User: The target is a TetR family transcriptional regulator from an Actinomycetes bacterium: MIIVIEISYEGRHIQMKRRNIRQEMISGAINLLAERGVQGTSFAVVTEATDTPRGSIYHHFPGGKNELIEAAVASIGSVVKTLIDAVDVSSPIEVVEQFVGSWRALLLANNFASNCAVANVSLGAGDDDSLRDSAGGVFNDWRESLASAFERSGVDRDDAVDFADVCLAAVEGAMILGRASGSDDIFDALSRQLSKLVG

The starting antibody Fv is: VH: EVQLLESGGDLIQPGGSLRLSCAASGVTFDSYYMSWVRQAPGKGLEWVSIITGGGSSYYADSVKGRFTISRDNSKNTLYLQMHSLRAEDTAVYYCARYPSGRHKDVWGKGTTVTVSS VL: DIVMTQSPSFLSASVGDRVTITCRASQGVGLFVAWYQQKPGKAPKLLIQAFGNLQSGVPSRFSGSGSGTEFTLTISSLQPEDFATYYCQQTFSRTLTFGQGTKVEIK

Structure prediction before any mutation:
Amino acid sequence: MIIVIEISYEGRHIQMKRRNIRQEMISGAINLLAERGVQGTSFAVVTEATDTPRGSIYHHFPGGKNELIEAAVASIGSVVKTLIDAVDVSSPIEVVEQFVGSWRALLLANNFASNCAVANVSLGAGDDDSLRDSAGGVFNDWRESLASAFERSGVDRDDAVDFADVCLAAVEGAMILGRASGSDDIFDALSRQLSKLVG
Amino acid sequence: EVQLLESGGDLIQPGGSLRLSCAASGVTFDSYYMSWVRQAPGKGLEWVSIITGGGSSYYADSVKGRFTISRDNSKNTLYLQMHSLRAEDTAVYYCARYPSGRHKDVWGKGTTVTVSS
Amino acid sequence: DIVMTQSPSFLSASVGDRVTITCRASQGVGLFVAWYQQKPGKAPKLLIQAFGNLQSGVPSRFSGSGSGTEFTLTISSLQPEDFATYYCQQTFSRTLTFGQGTKVEIK
């Protein structure tokens, strides 16, 4: 399965075709970042994985590999933000269960083959400030969205920020452990212990 | 080419037991989660069970406690052990591999289980 | 288990029509809905995976949209080979429930 983020809308026939080609490259890069990290993601590998001409990459991403990776990070970042913004806020425990459940579902949907693409960019950026800042910006967006969800569920702002930080760190760690073990059992422990924390 | 082939479907009386097998060819199971999906005559698809590459298993409420999914990765074979069969278990049973990264979903042709007195 | 309810159960349409099929989840499932096509006597075929992800070899006239509890499969211009039964499936929980199906027939 390829994780393809398609935010499509009707009415723009020509623009939709150009966005679809660019979006295919972005989606391929997201999958490669999640599977292989920054070091394993190159224009050659992306064009092979998406069956696109190598010259088309420079047309769509004249800033090179970093431009593609930044677009991939922004794209998956936006999708995950949408998931977080949509969680059921009827109680803090339901926020935890929906958030942890979403990350479990991501791991399962990729059949344990992938880690978080944004985390892999953060870890693999090395000295590249632009890539590191892009990943950091996305994590900050996710933390704020999750804190907002806890607030809307009735949690005081200071606690909501702390709960969001702990939950995000926990699910990122659980992705790593789940991929390594081929098991999602750690998400049961997360669900239980984080629910105690916020309850 | 990846192919899945189910076997073990039979006519059986209520309360009986049956074991379905699904043999894979053209690819190993190792990292894929596998599923059983059934379809009663003239009815829609019903998800039955899933097993992860690591061996964790989950079941539909309608079969929980009566059915057991398992896999033998060394033989590339998926199993469904069915006990306490009921008339409502009558269906074509499909074995399916869900898509992963660059690999499409794969379905078997199905094997027919009929539970009738 | 999360209940998936499709609407309509049956749809009569002509070649060239725009067809929409709706699926409602009994609780929030994020973006984790898949769509399948099944023709008589055949195994199902995945069309659209979670996140609206169109599968390789599936024509671009098929699209999926929605989030949370309401999801739509759209066929922008129905073709003769599209007369089939369509199912949604939630892939959010470990219990991967299907909707009851929507049969699309020629008018």
């Amino acid at each position: 399965m390829i994780i393809v983020i398609e935010i499509s809308y009707e009415g723009r026939h020509i623009q939709m075709k150009r966005r679809n080609i660019r979006q295919e490259m972005i989606s391929g890069a997201i999958n490669l970042l999640a599977e292989r990290g920054v070091q394993g993601t190159s224009f050659a590998v992306v064009t092979e994985a998406t069956d696109t001409p190598r010259g088309s990459i420079y047309h769509h991403f004249p800033g090179g590999k970093n431009e593609l990776i930044e677009a991939a990070v922004a794209s998956i970042g936006s999708v995950v933000k949408t998931l977080i913004d949509a969680v059921d806020v009827s109680s803090p425990i339901e926020v935890v269960e929906q958030f942890v459940g979403s990350w479990r579902a991501l791991l399962l949907a990729n059949n344990f083959a992938s880690n978080c693409a944004v985390a892999n960019v953060s870890l693999g950026a090395g000295d590249d400030d632009s890539l590191r800042d892009s990943a950091g910006g996305v994590f900050n967006d996710w933390r704020e969205s999750l804190a907002s969800a806890f607030e809307r569920s009735g949690v005081d702002r200071d606690d909501a920020v702390d709960f969001a930080d702990v939950c995000l760190a926990a699910v990122e760690g659980a992705m790593i452990l789940g991929r390594a073990s081929g098991s999602d059992d750690i998400f049961d422990a997360l669900s239980r212990q984080l629910s105690k924390l916020v309850g | 080419e990846v192919q899945l082939l189910e076997s073990g479907g039979d006519l059986i009386q209520p309360g009986g037991s049956l074991r379905l097998s699904c043999a894979a060819s053209g690819v190993t199971f190792d990292s894929y989660y596998m599923s059983w999906v059934r379809q009663a005559p003239g009815k829609g698809l019903e998800w039955v069970s899933i097993i992860t590459g690591g061996g964790s298993s989950y079941y539909a409420d309608s079969v929980k406690g009566r059915f057991t999914i398992s896999r033998d990765n060394s033989k590339n074979t998926l199993y469904l052990q069915m006990h306490s069969l009921r008339a409502e278990d009558t269906a074509v049973y499909y074995c399916a591999r869900y898509p992963s990264g660059r690999h499409k979903d794969v379905w078997g042709k199905g094997t027919t289980v009929t539970v009738s007195s | 288990d999360i209940v998936m309810t499709q609407s309509p159960s049956f749809l009569s349409a002509s070649v060239g029509d725009r067809v929409t099929i709706t699926c409602r989840a009994s609780q929030g499932v994020g973006l984790f809905v898949a769509w399948y096509q099944q023709k008589p006597g055949k195994a199902p075929k995945l069309l659209i995976q979670a996140f609206g992800n169109l599968q390789s070899g599936v024509p671009s006239r098929f699209s999926g949209s929605g989030s949370g509890t309401e999801f739509t499969l759209t066929i922008s211009s129905l073709q003769p080979e599209d007369f089939a039964t369509y199912y949604c499936q939630q892939t959010f929980s470990r219990t991967l429930t299907f909707g009851q199906g929507t049969k699309v027939e020629i008018k």

Where does it sit?

Reply: On a mostly helical surface. VL covers target L83 and the stretch from G101 to L106, while VH meets loop residues N111, F112 and G182. Numbering is sequential along each chain, not an antibody scheme. Nothing here has been made or tested; all structures and binding effects are predictions.

User: VL F92, in CDR-L3, rests against target G101 and S102. What does F92Y do?

Reply: It is predicted to be harmless, with no gain, so the starting design stays. Tyrosine keeps the G101 contact, and the pose shifts. The added hydroxyl seems tolerable on a retained ring.

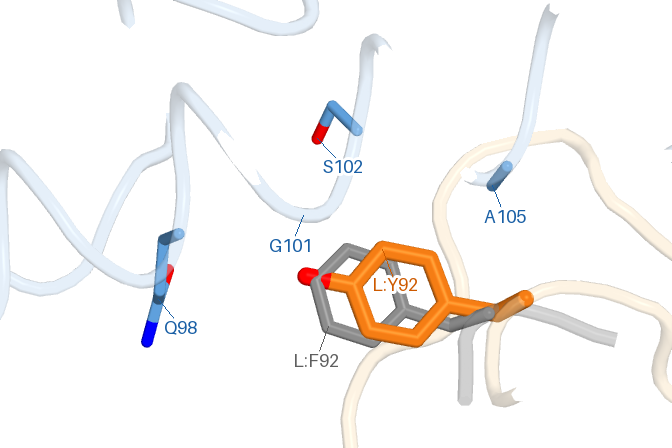
VL F92Y near target G101 and S102, with the old side chain gray, the new one orange and target residues blue. Only one of the repeated predictions is pictured each time, with dashes for its possible hydrogen bonds; the description keeps to bonds found in a majority of the models.

User: And VL F92I, against the same two residues?

Reply: This mutant underperforms in silico by a wide margin, and its placement is too uncertain to read contacts from. Perhaps a flat ring lies against the helix at G101 better than a branched side chain can.

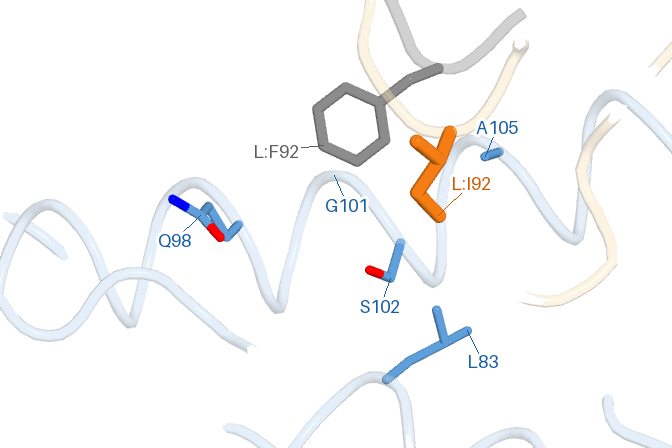
VL F92I near target G101, S102 and A105.

User: What about VH Y33S + VL F92I? Y33, in CDR-H1, touches target L108 and N111 and hydrogen-bonds to N111 through its backbone.

Reply: The pair is computed to be strongly unfavorable. Serine keeps the backbone bond and adds another to N111 but leaves L108, while isoleucine touches A105. F92I alone fares very poorly too, so serine's own effect is unclear.

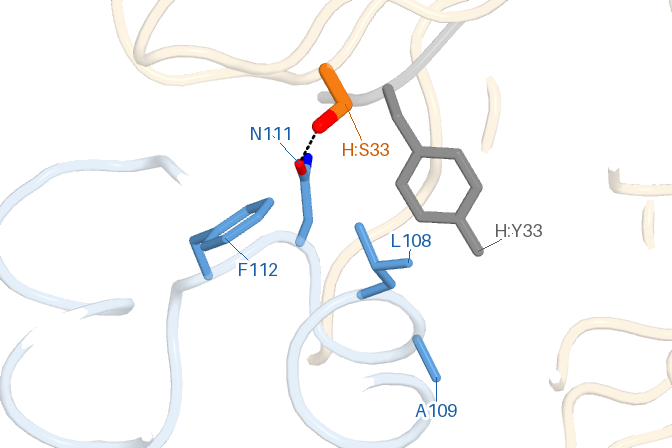
VH Y33S near target L108 and N111.

User: VH S56, in CDR-H2, only grazes target S183 and D185. How does S56G fare?

Reply: It is predicted to be neutral and is not kept. Glycine has no lasting contact, the pose shifts, and VH S100 leaves target N111. The serine apparently contributes little in this design.

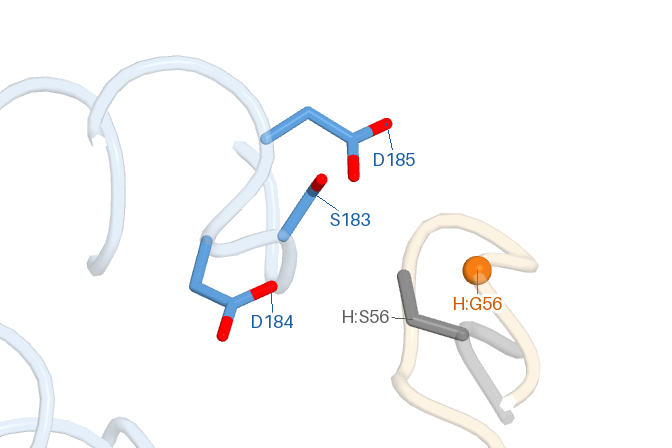
VH S56G near target S183 and D185.

User: Nearby, VH G53 just brushes target G182. What happens with G53P?

Reply: The mutant outperforms the start in silico and becomes the best design so far. Proline packs against target F112. Its ring probably offers that aromatic side chain a nonpolar partner, and may also stiffen the loop.

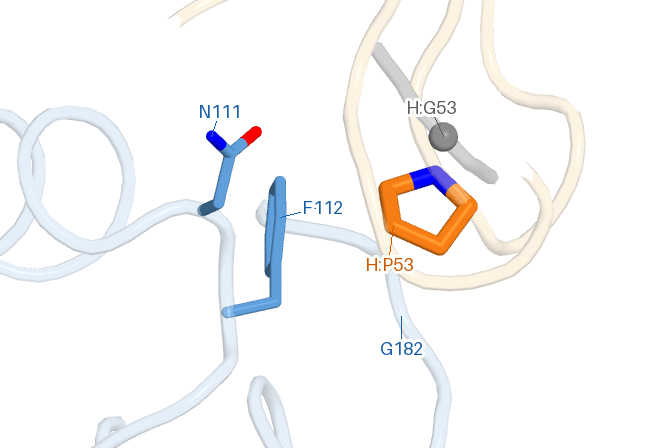
VH G53P near target F112 and G182.

User: With proline in place, VL F92 touches target G101. What does F92Y do here?

Reply: Again it is predicted to be harmless, and it is left out. The pose shifts but tyrosine stays on G101, suggesting that either ring serves.

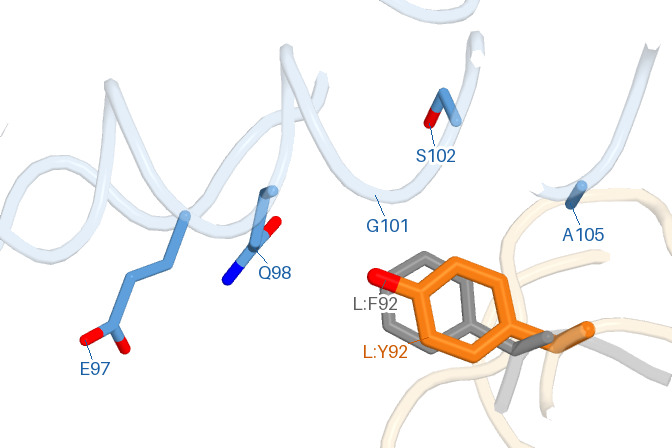
VL F92Y near target Q98, G101 and S102.

User: VL F32, in CDR-L1, lies against target S102, A105 and L106. How about F32Y?

Reply: That mutation is computed to be unfavorable. Tyrosine keeps all three contacts and even hydrogen-bonds to the S102 backbone. Burying a hydroxyl in this largely nonpolar patch may cost more than the bond repays.

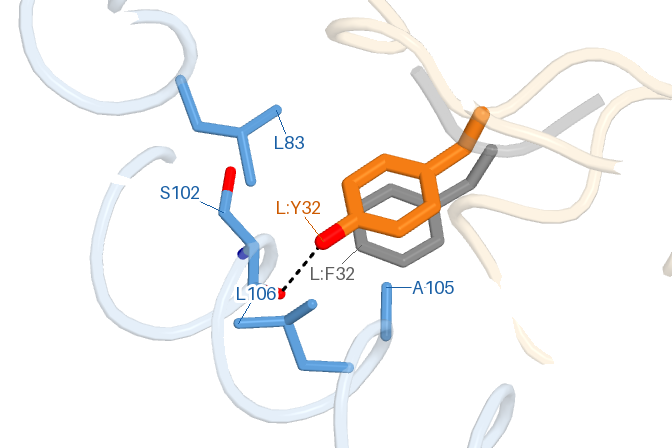
VL F32Y near target S102, A105 and L106.

User: What of VH S31T + S100T? S31 skims target N111, and S100, in CDR-H3, packs against it.

Reply: The mutant comes out level in silico and is not adopted. T31 gains a backbone bond to N111 and T100 retains the packing, but VH Y32 and Y33 stop packing there. The gains and losses may cancel.

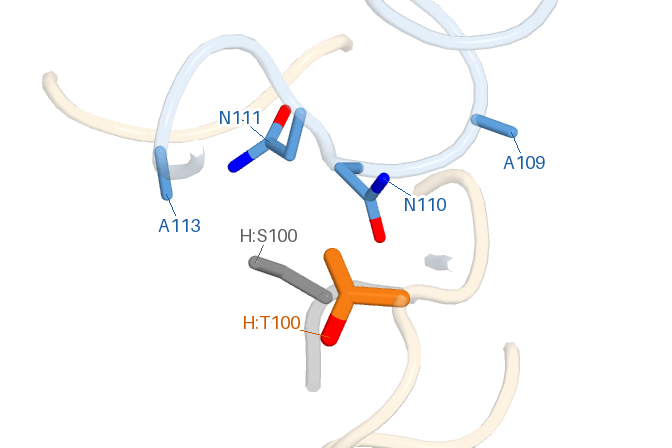
VH S100T near target N110 and N111.

User: VH Y33 now touches target L108, N111 and F112, with its backbone bond to N111. What does Y33A do?

Reply: It is predicted to be helpful, and joins G53P in the best design so far. Alanine keeps the backbone bond and the F112 contact. VL L96 now reaches target L108, though VL R94 loses a salt bridge to target D185. Removing the bulky ring plausibly lets the surfaces settle closer.

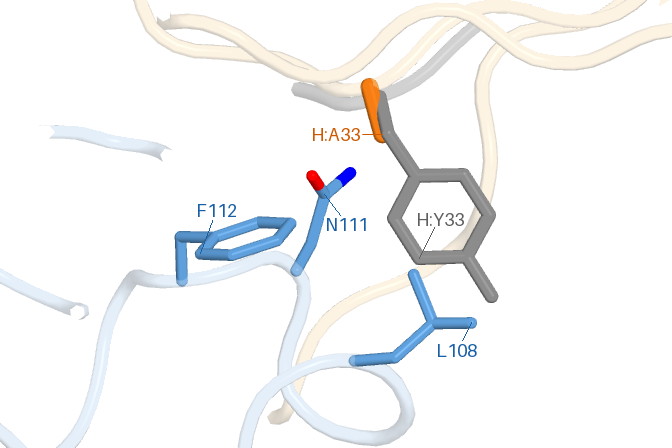
VH Y33A near target L108, N111 and F112.

User: VL G28, in CDR-L1, lightly touches target Q98. And G28H?

Reply: It is computed to be neutral, so glycine stays. Histidine only grazes target D88 and Q98, probably too loosely to matter.

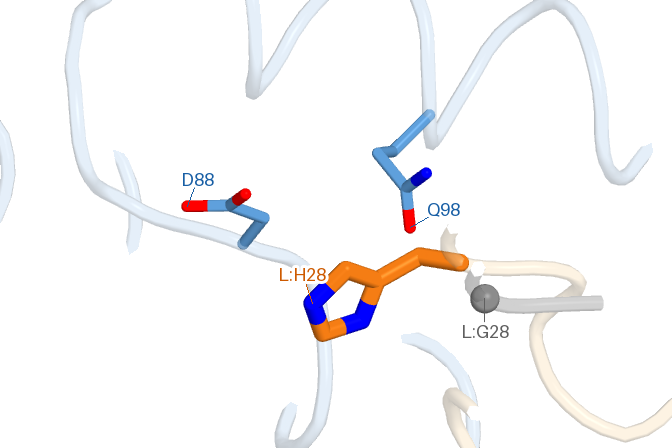
VL G28H near target D88 and Q98.

User: Consider VH Y32E + A33R. Y32 rests on target N111, while A33 bonds to N111 and touches F112.

Reply: This mutant underperforms the best design so far in silico. Both new residues hydrogen-bond to N111, and arginine also bonds to the L108 backbone. However, the pose shifts, and VH T52, P53 and S56 lose contacts with target G182 and S183. New bonds, including some from VL, seemingly fail to make up for displacing CDR-H2.

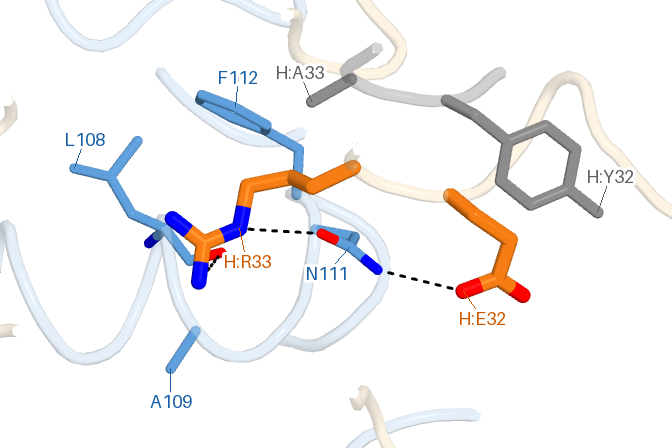
VH Y32E + A33R near target L108, N111 and F112.

User: What about VH Y32E + VL S93A? Y32 sits on target N111, and S93 is at the edge of target R104.

Reply: Together they are predicted to be harmless, and neither is carried forward. Glutamate hardly meets N111, and alanine makes no stable contact. Since Y32E is tolerated here, arginine is the likelier problem in the previous mutant, perhaps through crowding.

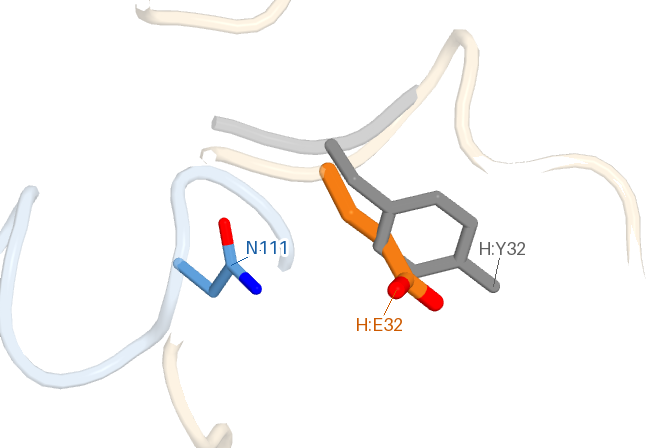
VH Y32E near target N111.

User: How does VL F32Y + R94H fare? F32 covers target S102, A105 and L106. R94 forms salt bridges with target D184 and D188 and bonds to the D184 backbone, but sits near the like-charged R104.

Reply: The combination is computed to be unfavorable, and the pose shifts. Tyrosine bonds to the S102 and L106 backbones and reaches A109. Histidine bonds to R104 but gives up both salt bridges. That loss may hurt, but F32Y is unfavorable by itself, so R94H cannot be judged separately.

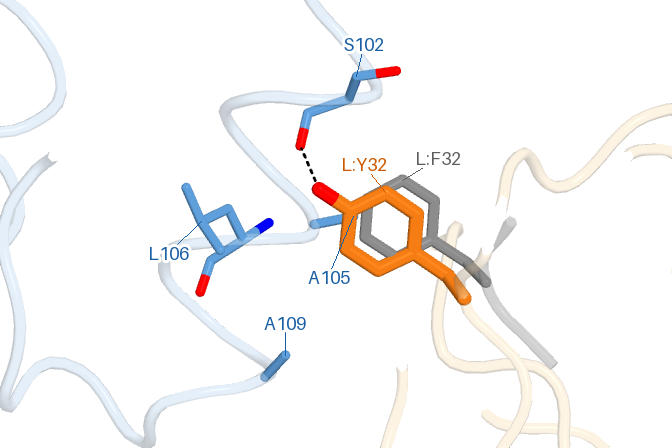
VL F32Y near target S102, A105, L106 and A109.

User: And VL G28H + G30V? These glycines make only glancing contact, with target Q98 and L83 respectively.

Reply: The pair outperforms the best design so far in silico, and both mutations are kept. Histidine now packs against target V87, D88 and Q98 and hydrogen-bonds to Q98. Valine meets A86 and Q98, and VL L31 gains target T82 and A86. Since G28H alone is neutral, valine may seat the loop so that histidine can engage, though G30V is never tried alone.

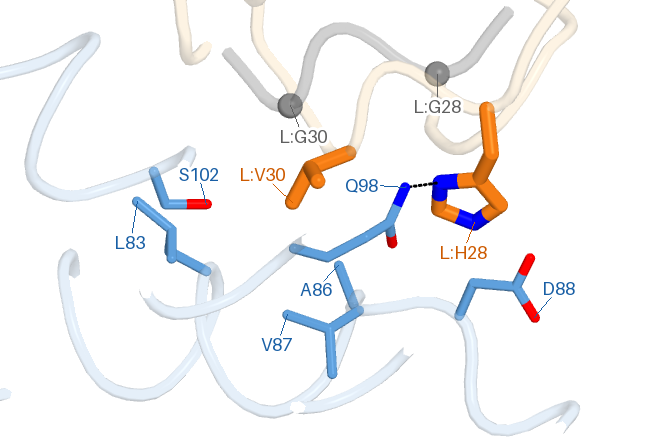
VL G28H + G30V near target A86, V87, D88 and Q98.

User: VH S31 still skims target N111. What does S31T do by itself?

Reply: No real change is predicted, and serine stays. Threonine is just as peripheral, so its extra methyl probably has little to press against.

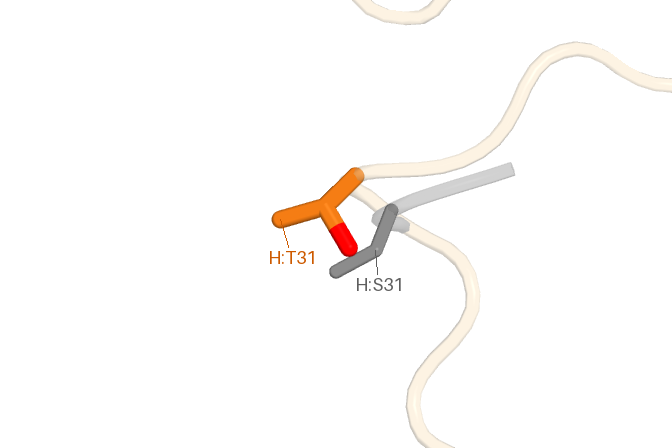
VH S31T, with no target residue close enough to draw.

User: What about VH G101K + VL N53I? The G101 backbone bonds to target N110, and N53, in CDR-L2, touches target I5.

Reply: This mutant is computed to be about equal and is set aside. Lysine loses the bond, only brushing target N31, A109 and N110, and isoleucine has no persistent contact. VH S31 gains a backbone bond to target N111 as VH Y98 loses one. The contacts don't explain why the losses cost so little.

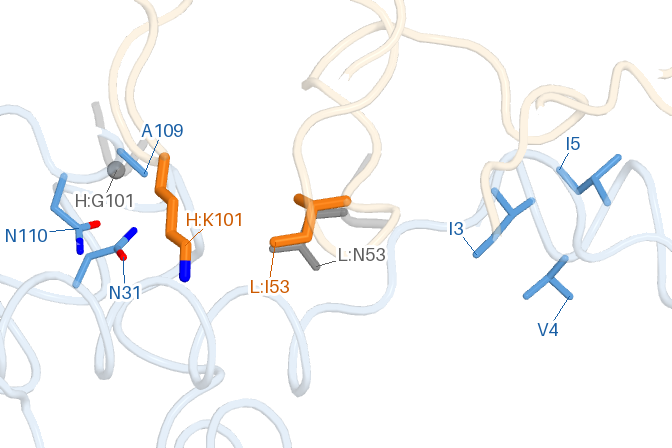
VH G101K + VL N53I near target I5, N31, A109 and N110.

User: VH Y32 packs against target N111. How does Y32H do?

Reply: It is predicted to be harmless but brings no gain, so tyrosine remains. Histidine makes the same contact, which fits a position tolerant of different side chains.

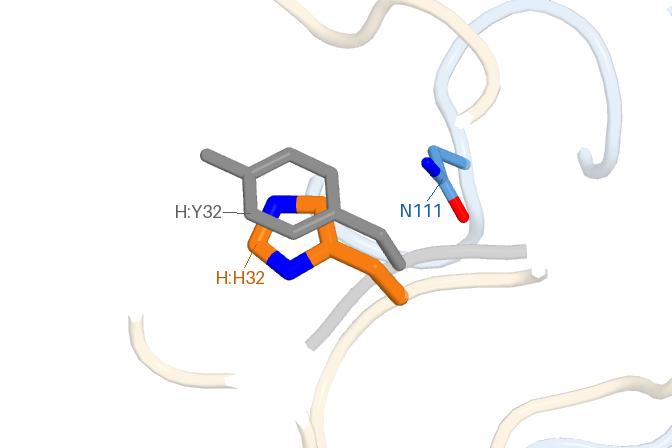
VH Y32H near target N111.

User: Which design is best overall?

Reply: The one carrying VH Y33A + G53P and VL G28H + G30V. It far outperforms the start in silico, with a confidently modelled interface: VH: EVQLLESGGDLIQPGGSLRLSCAASGVTFDSYAMSWVRQAPGKGLEWVSIITPGGSSYYADSVKGRFTISRDNSKNTLYLQMHSLRAEDTAVYYCARYPSGRHKDVWGKGTTVTVSS VL: DIVMTQSPSFLSASVGDRVTITCRASQHVVLFVAWYQQKPGKAPKLLIQAFGNLQSGVPSRFSGSGSGTEFTLTISSLQPEDFATYYCQQTFSRTLTFGQGTKVEIK

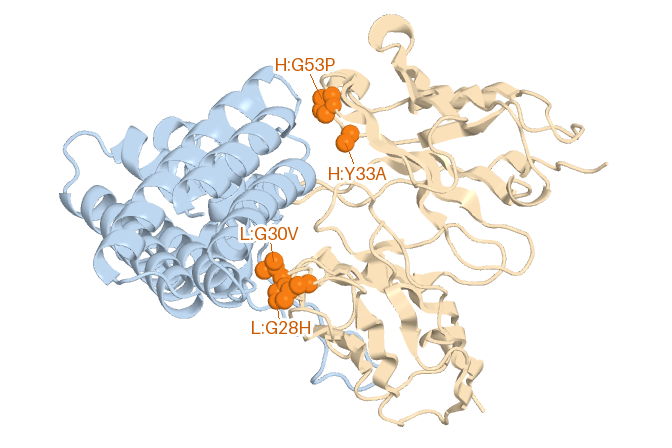
The final complex, target pale blue and binder pale orange, with side chains that differ from the start as orange spheres.

User: So what does this target want from a binder?

Reply: The predictions favor nonpolar cover for its helices: phenylalanine at VL 32 against target L83, A105 and L106, and an aromatic ring at VL 92 over target G101. VL H28 and V30 together extend that cover toward target A86, V87 and Q98.

At the target's N111 and F112 loop, they favor compact residues: alanine at VH 33 and proline at VH 53. Backbone bonds from CDR-H1 and CDR-H3 hold target N110 and N111, while CDR-H2 bonds along G182 to D185. VL R94 pairs with target D184 and D188, though its contribution is never isolated. VH 31 and 32 appear tolerant.

They argue against isoleucine at VL 92, tyrosine at VL 32 and, less certainly, bulk at VH 33. Extra hydrogen bonds alone are a poor guide, since several mutants gain them and are still predicted to bind less well.